# Reading an antibody Fv interface with a putative pterin-4-alpha-carbinolamine dehydratase

The target, a putative pterin-4-alpha-carbinolamine dehydratase from the Terrabacteria group: MSDLSREQCVKPQKGMPPLSGNEVDNLLPLAEGWLVIDSEEVPKLQKTFRFKRYKDALDFVVAVGWAADEQDHHPKITIEYGKVTVEWWTHVINGLHRNDFIMAAKTDEIYRSREDTKPRIS

The starting Fv: VH: QVQLVQSGAEVVKPGASVKVSCKASGYTLDKGVIHWVRQAPGQGLEWIGSIFIDIELANYAQKFQGRATLTVDTSISTAYMELSRLRSDDTAVYYCTRLLKEGEKQKEVWGKGTTVTVSS VL: DIVMTQTPLSLSVTPGQPASISCKSSQSFLESDPNLDLSWYLQKPGQSPQSLIYKVSNLASGVPDRFSGSGSGTDFTLKISRVEAEDVGVYYCGQKHQNHITFGSGTKVEIK

Predicted starting complex, target first:
Amino acid sequence: MSDLSREQCVKPQKGMPPLSGNEVDNLLPLAEGWLVIDSEEVPKLQKTFRFKRYKDALDFVVAVGWAADEQDHHPKITIEYGKVTVEWWTHVINGLHRNDFIMAAKTDEIYRSREDTKPRIS
Amino acid sequence: QVQLVQSGAEVVKPGASVKVSCKASGYTLDKGVIHWVRQAPGQGLEWIGSIFIDIELANYAQKFQGRATLTVDTSISTAYMELSRLRSDDTAVYYCTRLLKEGEKQKEVWGKGTTVTVSS
Amino acid sequence: DIVMTQTPLSLSVTPGQPASISCKSSQSFLESDPNLDLSWYLQKPGQSPQSLIYKVSNLASGVPDRFSGSGSGTDFTLKISRVEAEDVGVYYCGQKHQNHITFGSGTKVEIK
Repeated sequence: MSDLSREQCVKPQKGMPPLSGNEVDNLLPLAEGWLVIDSEEVPKLQKTFRFKRYKDALDFVVAVGWAADEQDHHPKITIEYGKVTVEWWTHVINGLHRNDFIMAAKTDEIYRSREDTKPRIS
Repeated sequence: QVQLVQSGAEVVKPGASVKVSCKASGYTLDKGVIHWVRQAPGQGLEWIGSIFIDIELANYAQKFQGRATLTVDTSISTAYMELSRLRSDDTAVYYCTRLLKEGEKQKEVWGKGTTVTVSS
Repeated sequence: DIVMTQTPLSLSVTPGQPASISCKSSQSFLESDPNLDLSWYLQKPGQSPQSLIYKVSNLASGVPDRFSGSGSGTDFTLKISRVEAEDVGVYYCGQKHQNHITFGSGTKVEIK
């Protein structure tokens, strides 16, 4: 599975089990730089993205937000000067679902596409 | 009433392994995170690793990566920490601990500790 | 590696007087992790550690309000407004950052 970013999220059902530790371990290599954090005993995928300008951070947040609405799966986003922290988890199962990894991959693609278009002068 | 009951003291030889248990009493160990911490004689606290109980996903301090293994058996509400290739400097009291929420406040519940002595 | 430095290493206090313990982190970007949590613990003689403060300033359940925590960035403080005989022991700070936990070296508090 080389391109989670092309997959579409599916609507999870209440009561289904979250991904097991083994399933998470199999998916994490596809989400390079993402960590599974303990957030009030809920496992969440987290990654911090760096920016030189606050405007670029804002544009990234907006792009991630649009992708979240398109997939009907929404993150927590924290914007600060110089960085944006993005967290994905599936609220209805209070844990991790394949959707979270799909959205992590889409988030990475959004970041990469904007990084590649920035001019490098001097 | 809510307690973590740990297994008894162990004396082991260098190169061996030890497995310490941590049993939940007064509730079911089905969700949350268990942390494992040790304290060598006369020393401070040292984190070993943590495990998400229901999905059995563990992370470890770099020092213990490859030597420590955390597991949980939810059917008997018991968490385990196994440490392999023991050395004399692994002699310590080993604690399990977890968060307990009480209304709007919380506290950590700690086991009483398991003394592991590595002696030739 | 993150290092948590506590000062003083030991403290001898007259009963009823205030006490203050400092904890300093070697890493300046602690606030970049939204799950960053700084806690304080007391280990009484012969006992397991017990929680006092979580998330910098919140009293743990059952802890008397003579204990308080504060701080930000890399500098954190535990204060005891009036030290009592039952407060004797070793105090540790502990920091949770990106799922790793680091403890301070400890501060021994005694009654004189």

The site runs from a loop and helix at Pro18 to Val24, across a strand at Leu35 to Asp38, to an acidic loop carrying Glu40 and Glu41. At the start, CDR-H2 covers the first stretch, CDR-L3 meets the strand, and H:Arg98, H:Lys101 and L:Lys55 pair with the two glutamates.

H: and L: mark the heavy and light chains, numbered sequentially rather than by an antibody scheme; unprefixed residues are the target's. Every structure here, and every gain, loss or tie, is a computational estimate rather than a measurement.

## Around the acidic loop and the CDR-H2 patch

H:V33L + H:L99N is worth a look, because it is predicted to leave binding about unchanged. H:Val33 packs on Glu41 and makes a backbone hydrogen bond with it, whereas leucine rests on Asp38. H:Asn99 drops the leucine's contact with Glu41, and both salt bridges to Glu40 go. New contacts, including H:Lys31 on Glu41, may compensate. The starting Fv remains the working design.

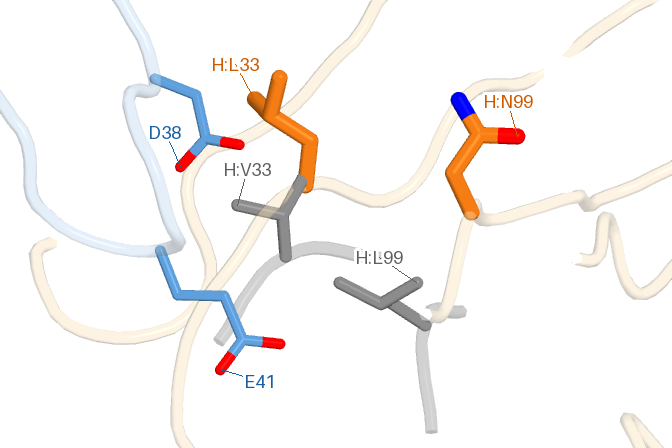
H:V33L + H:L99N near Asp38 and Glu41, with old side chains gray, new ones orange and target residues blue. In every panel, a dashed line is a polar contact in that particular model; the text goes by what most predictions agree on, which may be fewer bonds.

With H:G32D + H:L99Q + L:S32V, the binder is predicted to be far looser than the working design. Beforehand, H:Gly32 grazes Glu41, H:Leu99 packs on it and L:Ser32 lies against Lys83. The variant has no reliable pose. An aspartate beside Glu41 could be repelled, but that is only an inference.

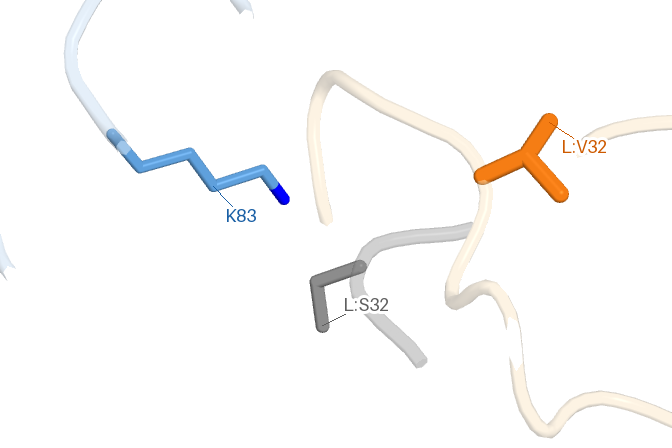
L:S32V near Lys83, with the variant laid onto the earlier design's pose.

H:V33A + L:P34G leaves the predicted hold much looser, again without a trustworthy pose. Alanine trims the valine that packs on Glu41, while glycine removes a rigid proline resting on Thr85. This pair alone cannot show which matters.

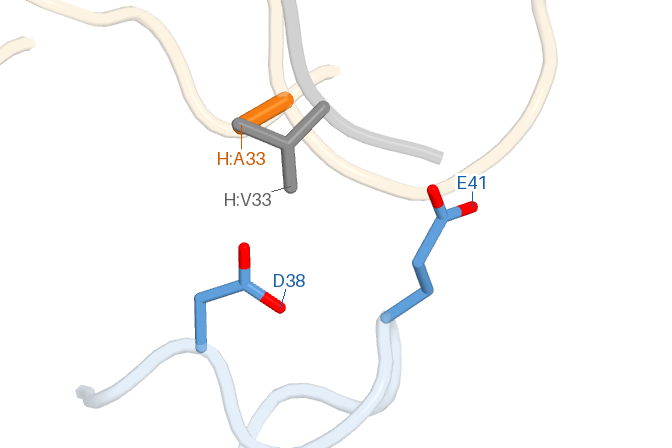
H:V33A beside Asp38 and Glu41.

H:L57M + L:S32D deserves a look, as it impairs modelled binding. H:Leu57 covers Gly21, Val24 and Val36, but methionine keeps only Val36, and L:Asp32 loses the serine's contact with Lys83. A branched side chain may fill this nonpolar patch better than a flexible one.

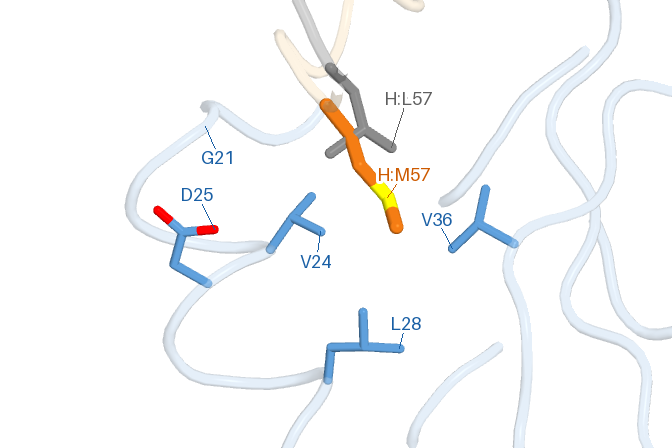
H:L57M among Gly21, Val24, Asp25, Leu28 and Val36.

For H:K101Y + L:N35R, predicted binding is on par with the working design, which stays. Tyrosine gives up the lysine's salt bridge to Glu40. L:Arg35 trades a hydrogen bond to Ser39 for one to Thr85 and a salt bridge to Glu80, but sits near the positive Lys83. These changes plausibly cancel.

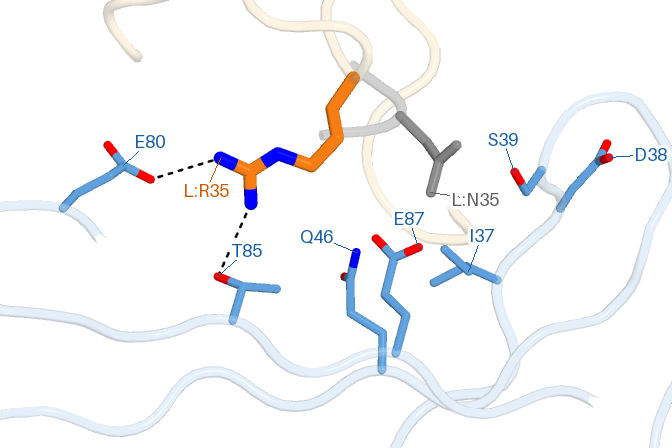
L:N35R with Ile37, Asp38, Ser39, Gln46, Glu80, Thr85 and Glu87.

H:V33K + H:F52I + L:D33L loosens the computed hold. H:Lys33 loses the valine's Glu41 contacts and only brushes Asp38, so its charge finds no salt bridge. Position H:52 slides from Asp38 and Pro43 to Val36, Ile37 and Asp38, and L:Leu33 loses a faint contact with Gln46. The pose shifts, breaking the backbone hydrogen bond between H:Ile55 and Gly21, which may be part of the cost.

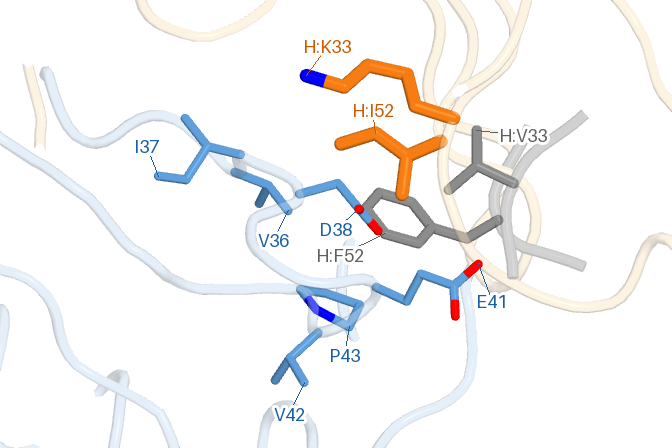
H:F52I + H:V33K along Val36, Ile37, Asp38, Glu41, Val42 and Pro43.

## The Leu35 strand and the surrounding loops

L:S32N + L:Q98V merits a look, because it improves predicted binding. L:Gln98 packs on Leu35 alone, while valine reaches both Leu35 and Ile37, a natural match for two greasy side chains. L:Asn32 leaves Lys83 without finding a steady partner, and L:Asn99 loses some contact with the strand. The valine is the likelier contributor, though it is not tested alone. Both substitutions enter the working design.

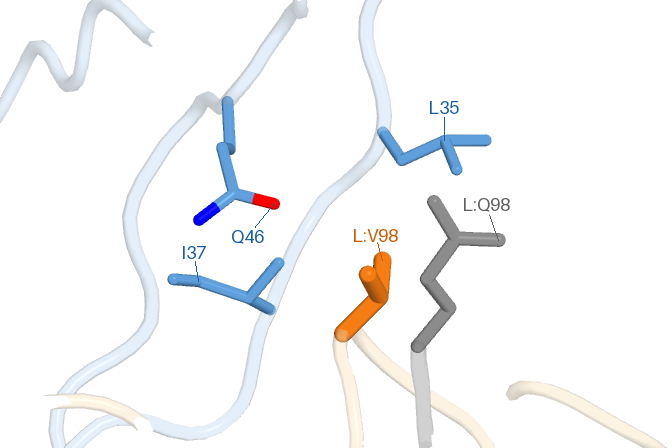
L:Q98V beside Leu35, Ile37 and Gln46.

With H:I55E + H:L99R, the binder is expected to be far looser than this new working design. H:Ile55 had packed on Ser20 and bonded to the Gly21 backbone, and H:Leu99 had rested on Glu41. The Fv now adopts a different pose, with H:Glu55 on Arg112 and H:Arg99 against the like-charged Lys118. Charging both nonpolar positions at once seems to cost the original fit.

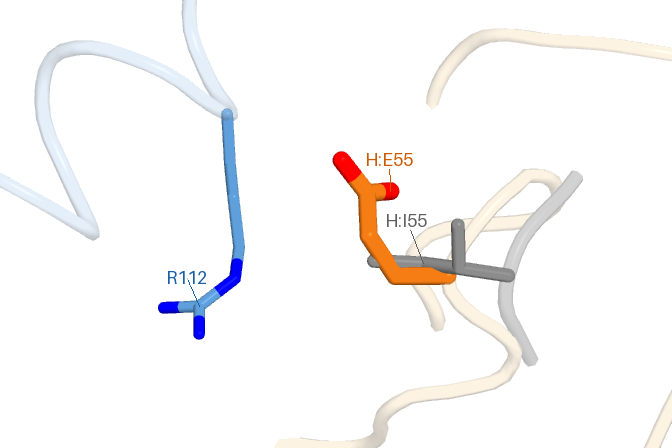
H:I55E near Arg112, with the old binder laid onto the new pose.

H:L100D + L:P34G + L:H100R leaves the predicted hold tighter, and all three are carried forward. None of the new residues touches the target steadily, and of the old ones only the proline grazed Lys76. The effect may be indirect: L:Asn32 now hydrogen-bonds to Thr78 and packs on Thr85, and H:Phe52 gains Glu41. Since L:P34G is tolerated here, H:V33A looks more suspect in the earlier pair, although the background differs.

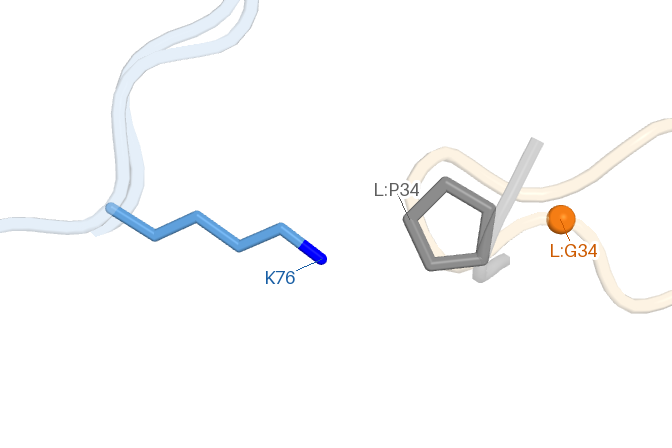
L:P34G near Lys76.

H:K31Q + H:I53V + L:L36K is worth examining, because it sharply impairs predicted binding and yields no dependable pose. None of the original residues has a steady target contact, so contacts don't explain the loss. They may help shape their loops.

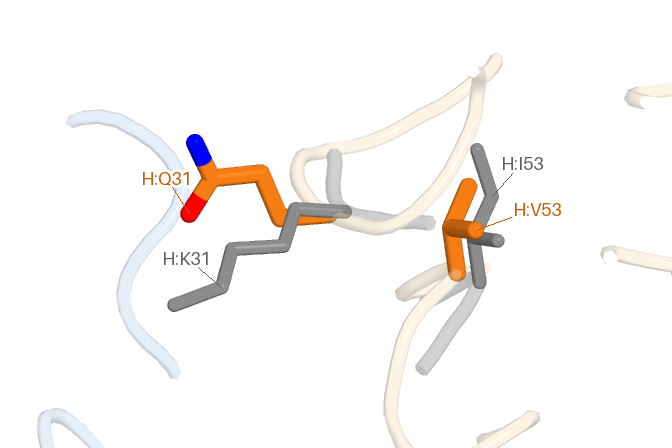
H:K31Q + H:I53V, with no target residue close enough to draw.

## CDR-H1, CDR-H3 and their neighbors

For H:G32H + H:L57Q, the prediction is a far looser binder with no settled pose. Histidine adds bulk where glycine skims Glu41, and glutamine puts a polar amide where leucine covers Gly21, Val24 and Val36. Both positions have now changed in two losing variants, though never alone.

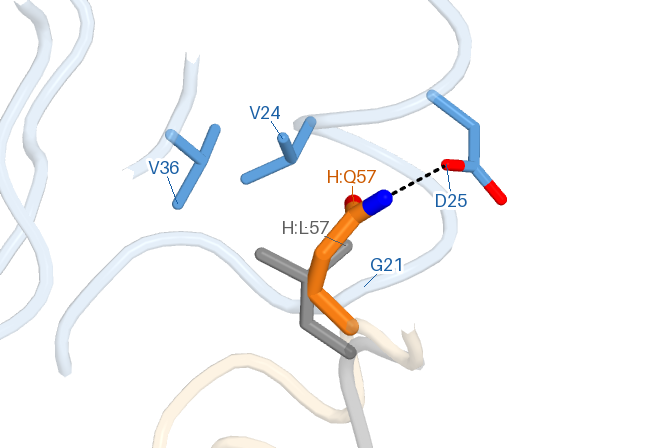
H:L57Q with Gly21, Val24, Asp25 and Val36.

H:K31Q + H:L99V + L:L30S leaves the modelled hold much looser. The shorter valine hardly reaches Glu41, where leucine packed, and the other two positions lack steady contacts before and after. That small change explains little of so large a drop.

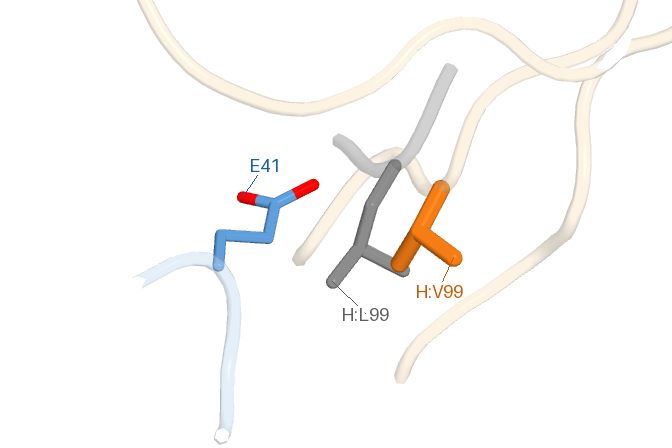
H:L99V beside Glu41.

H:K31Q + H:L99V + L:E31D is also of interest, because it impairs predicted binding, though less severely. Valine again only grazes Glu41, and neither H:31 nor L:31 engages the target in either form. A new salt bridge from L:Asp33 to Lys76 comes with an unfavorable approach to Glu87. H:K31Q recurs in three losses, perhaps because it removes positive charge near an acidic site. H:Leu99 cannot be indispensable, given the earlier tie with asparagine.

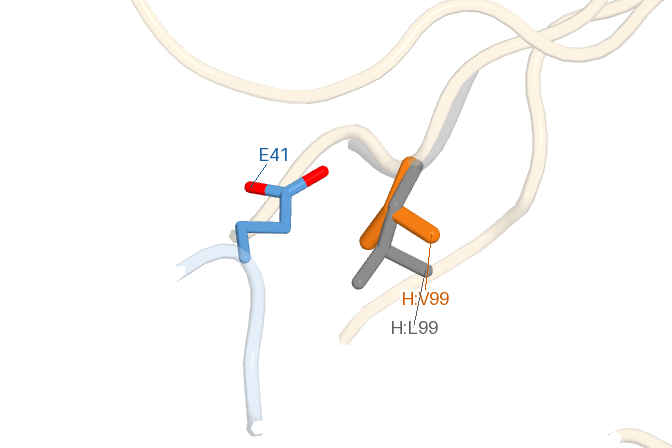
H:L99V and Glu41 in the variant carrying L:E31D.

## CDR-H2 and CDR-L3

With H:L29F + H:E56G + H:E108Y, the binder is predicted to match the working design, and nothing is kept. Only H:Glu56 touched the target, lightly at Gly21, and none of the replacements makes steady contact. Nearby packing reshuffles, with H:Phe52 exchanging Glu41 and Val42 for Val36.

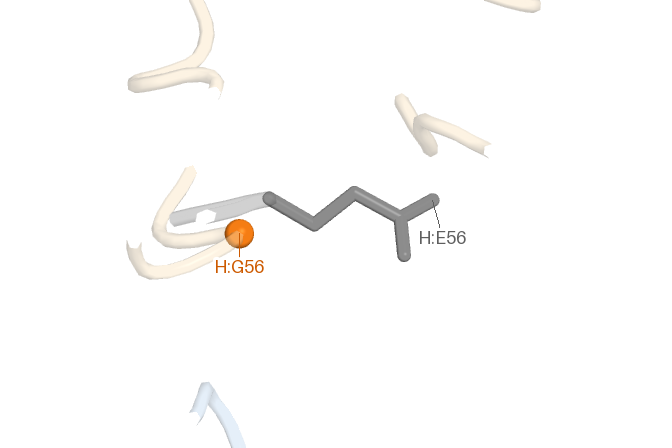
H:E56G, with no target residue near enough to draw.

H:I55H + H:E56R tightens the computed hold and becomes the working design. H:Ile55 packed on Pro18, Leu19 and Ser20. Histidine keeps Pro18 and the backbone bond to Gly21, reaches Pro43 and Gly95, and hydrogen-bonds to the Leu96 backbone. A ring that can both pack and hydrogen-bond seems to suit this spot. H:Arg56 only brushes Gly21, as glutamate did, though its charge could help too. Meanwhile, L:Val98 regains Ile37 and adds a backbone bond with Asp38.

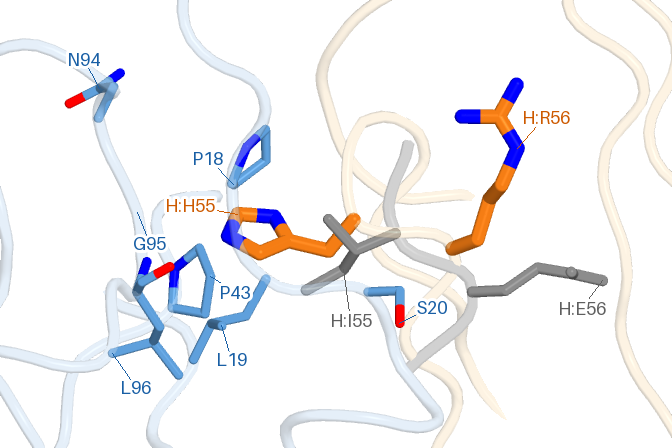
H:I55H + H:E56R with Pro18, Leu19, Ser20, Pro43, Asn94, Gly95 and Leu96.

H:L99K + L:V98Y + L:N99F repays a look, because it impairs predicted binding despite attractive new contacts. H:Lys99 still packs on Glu41 and adds a salt bridge to Glu40. Tyrosine keeps Ile37 and hydrogen-bonds to Gln46, but loses Leu35 and the backbone bond with Asp38. Phenylalanine packs on Ile37 and Asp38 in place of the asparagine's bond to the Val36 backbone. Losing those bonds along the strand may outweigh the gains, and the variant is dropped.

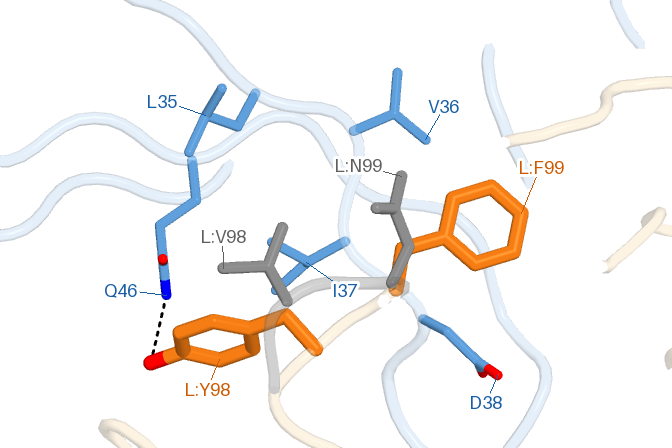
L:V98Y + L:N99F against Leu35, Val36, Ile37, Asp38 and Gln46.

## What this target wants

The best design overall carries H:I55H + H:E56R + H:L100D + L:S32N + L:P34G + L:Q98V + L:H100R. It is predicted to bind far better than the start, with a confidently modelled interface.

Its sequence: VH: QVQLVQSGAEVVKPGASVKVSCKASGYTLDKGVIHWVRQAPGQGLEWIGSIFIDHRLANYAQKFQGRATLTVDTSISTAYMELSRLRSDDTAVYYCTRLDKEGEKQKEVWGKGTTVTVSS VL: DIVMTQTPLSLSVTPGQPASISCKSSQSFLENDGNLDLSWYLQKPGQSPQSLIYKVSNLASGVPDRFSGSGSGTDFTLKISRVEAEDVGVYYCGQKHVNRITFGSGTKVEIK

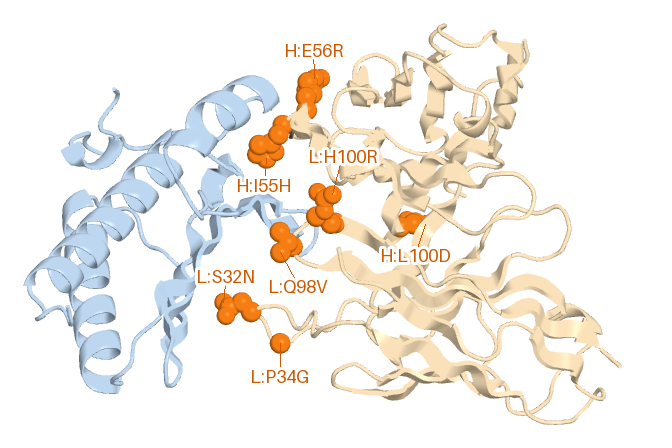
The final complex, with the target pale blue, the binder pale orange and side chains that differ from the start as orange spheres.

Because substitutions came in groups, advice on single positions is inferred. In CDR-H2, the predictions favor phenylalanine at H:52 over Asp38 and Pro43, histidine at H:55 between Pro18 and the Gly95 loop, and leucine at H:57 on Gly21 and Val24. Along the strand, they favor a compact hydrophobe at L:98 for Leu35 and Ile37, and asparagine at L:99 for the Val36 backbone. L:Asn32 supplies hydrogen bonds to Thr78 and Glu87.

At the acidic stretch, the favored arrangement has H:Val33 and H:Leu99 packing on Glu41, L:Lys55 paired with Glu40, and L:Lys96 paired with Asp38. L:Asp33 and L:Asp37 remain close to Glu40, a possible source of repulsion.

The predictions lean against enlarging H:Gly32, replacing H:Lys31 with glutamine, putting alanine or lysine at H:33, placing glutamate at H:55 or glutamine at H:57, and loading L:98 and L:99 with aromatics together. They do not reliably reward an extra salt bridge, especially when packing or backbone hydrogen bonds are lost along the way.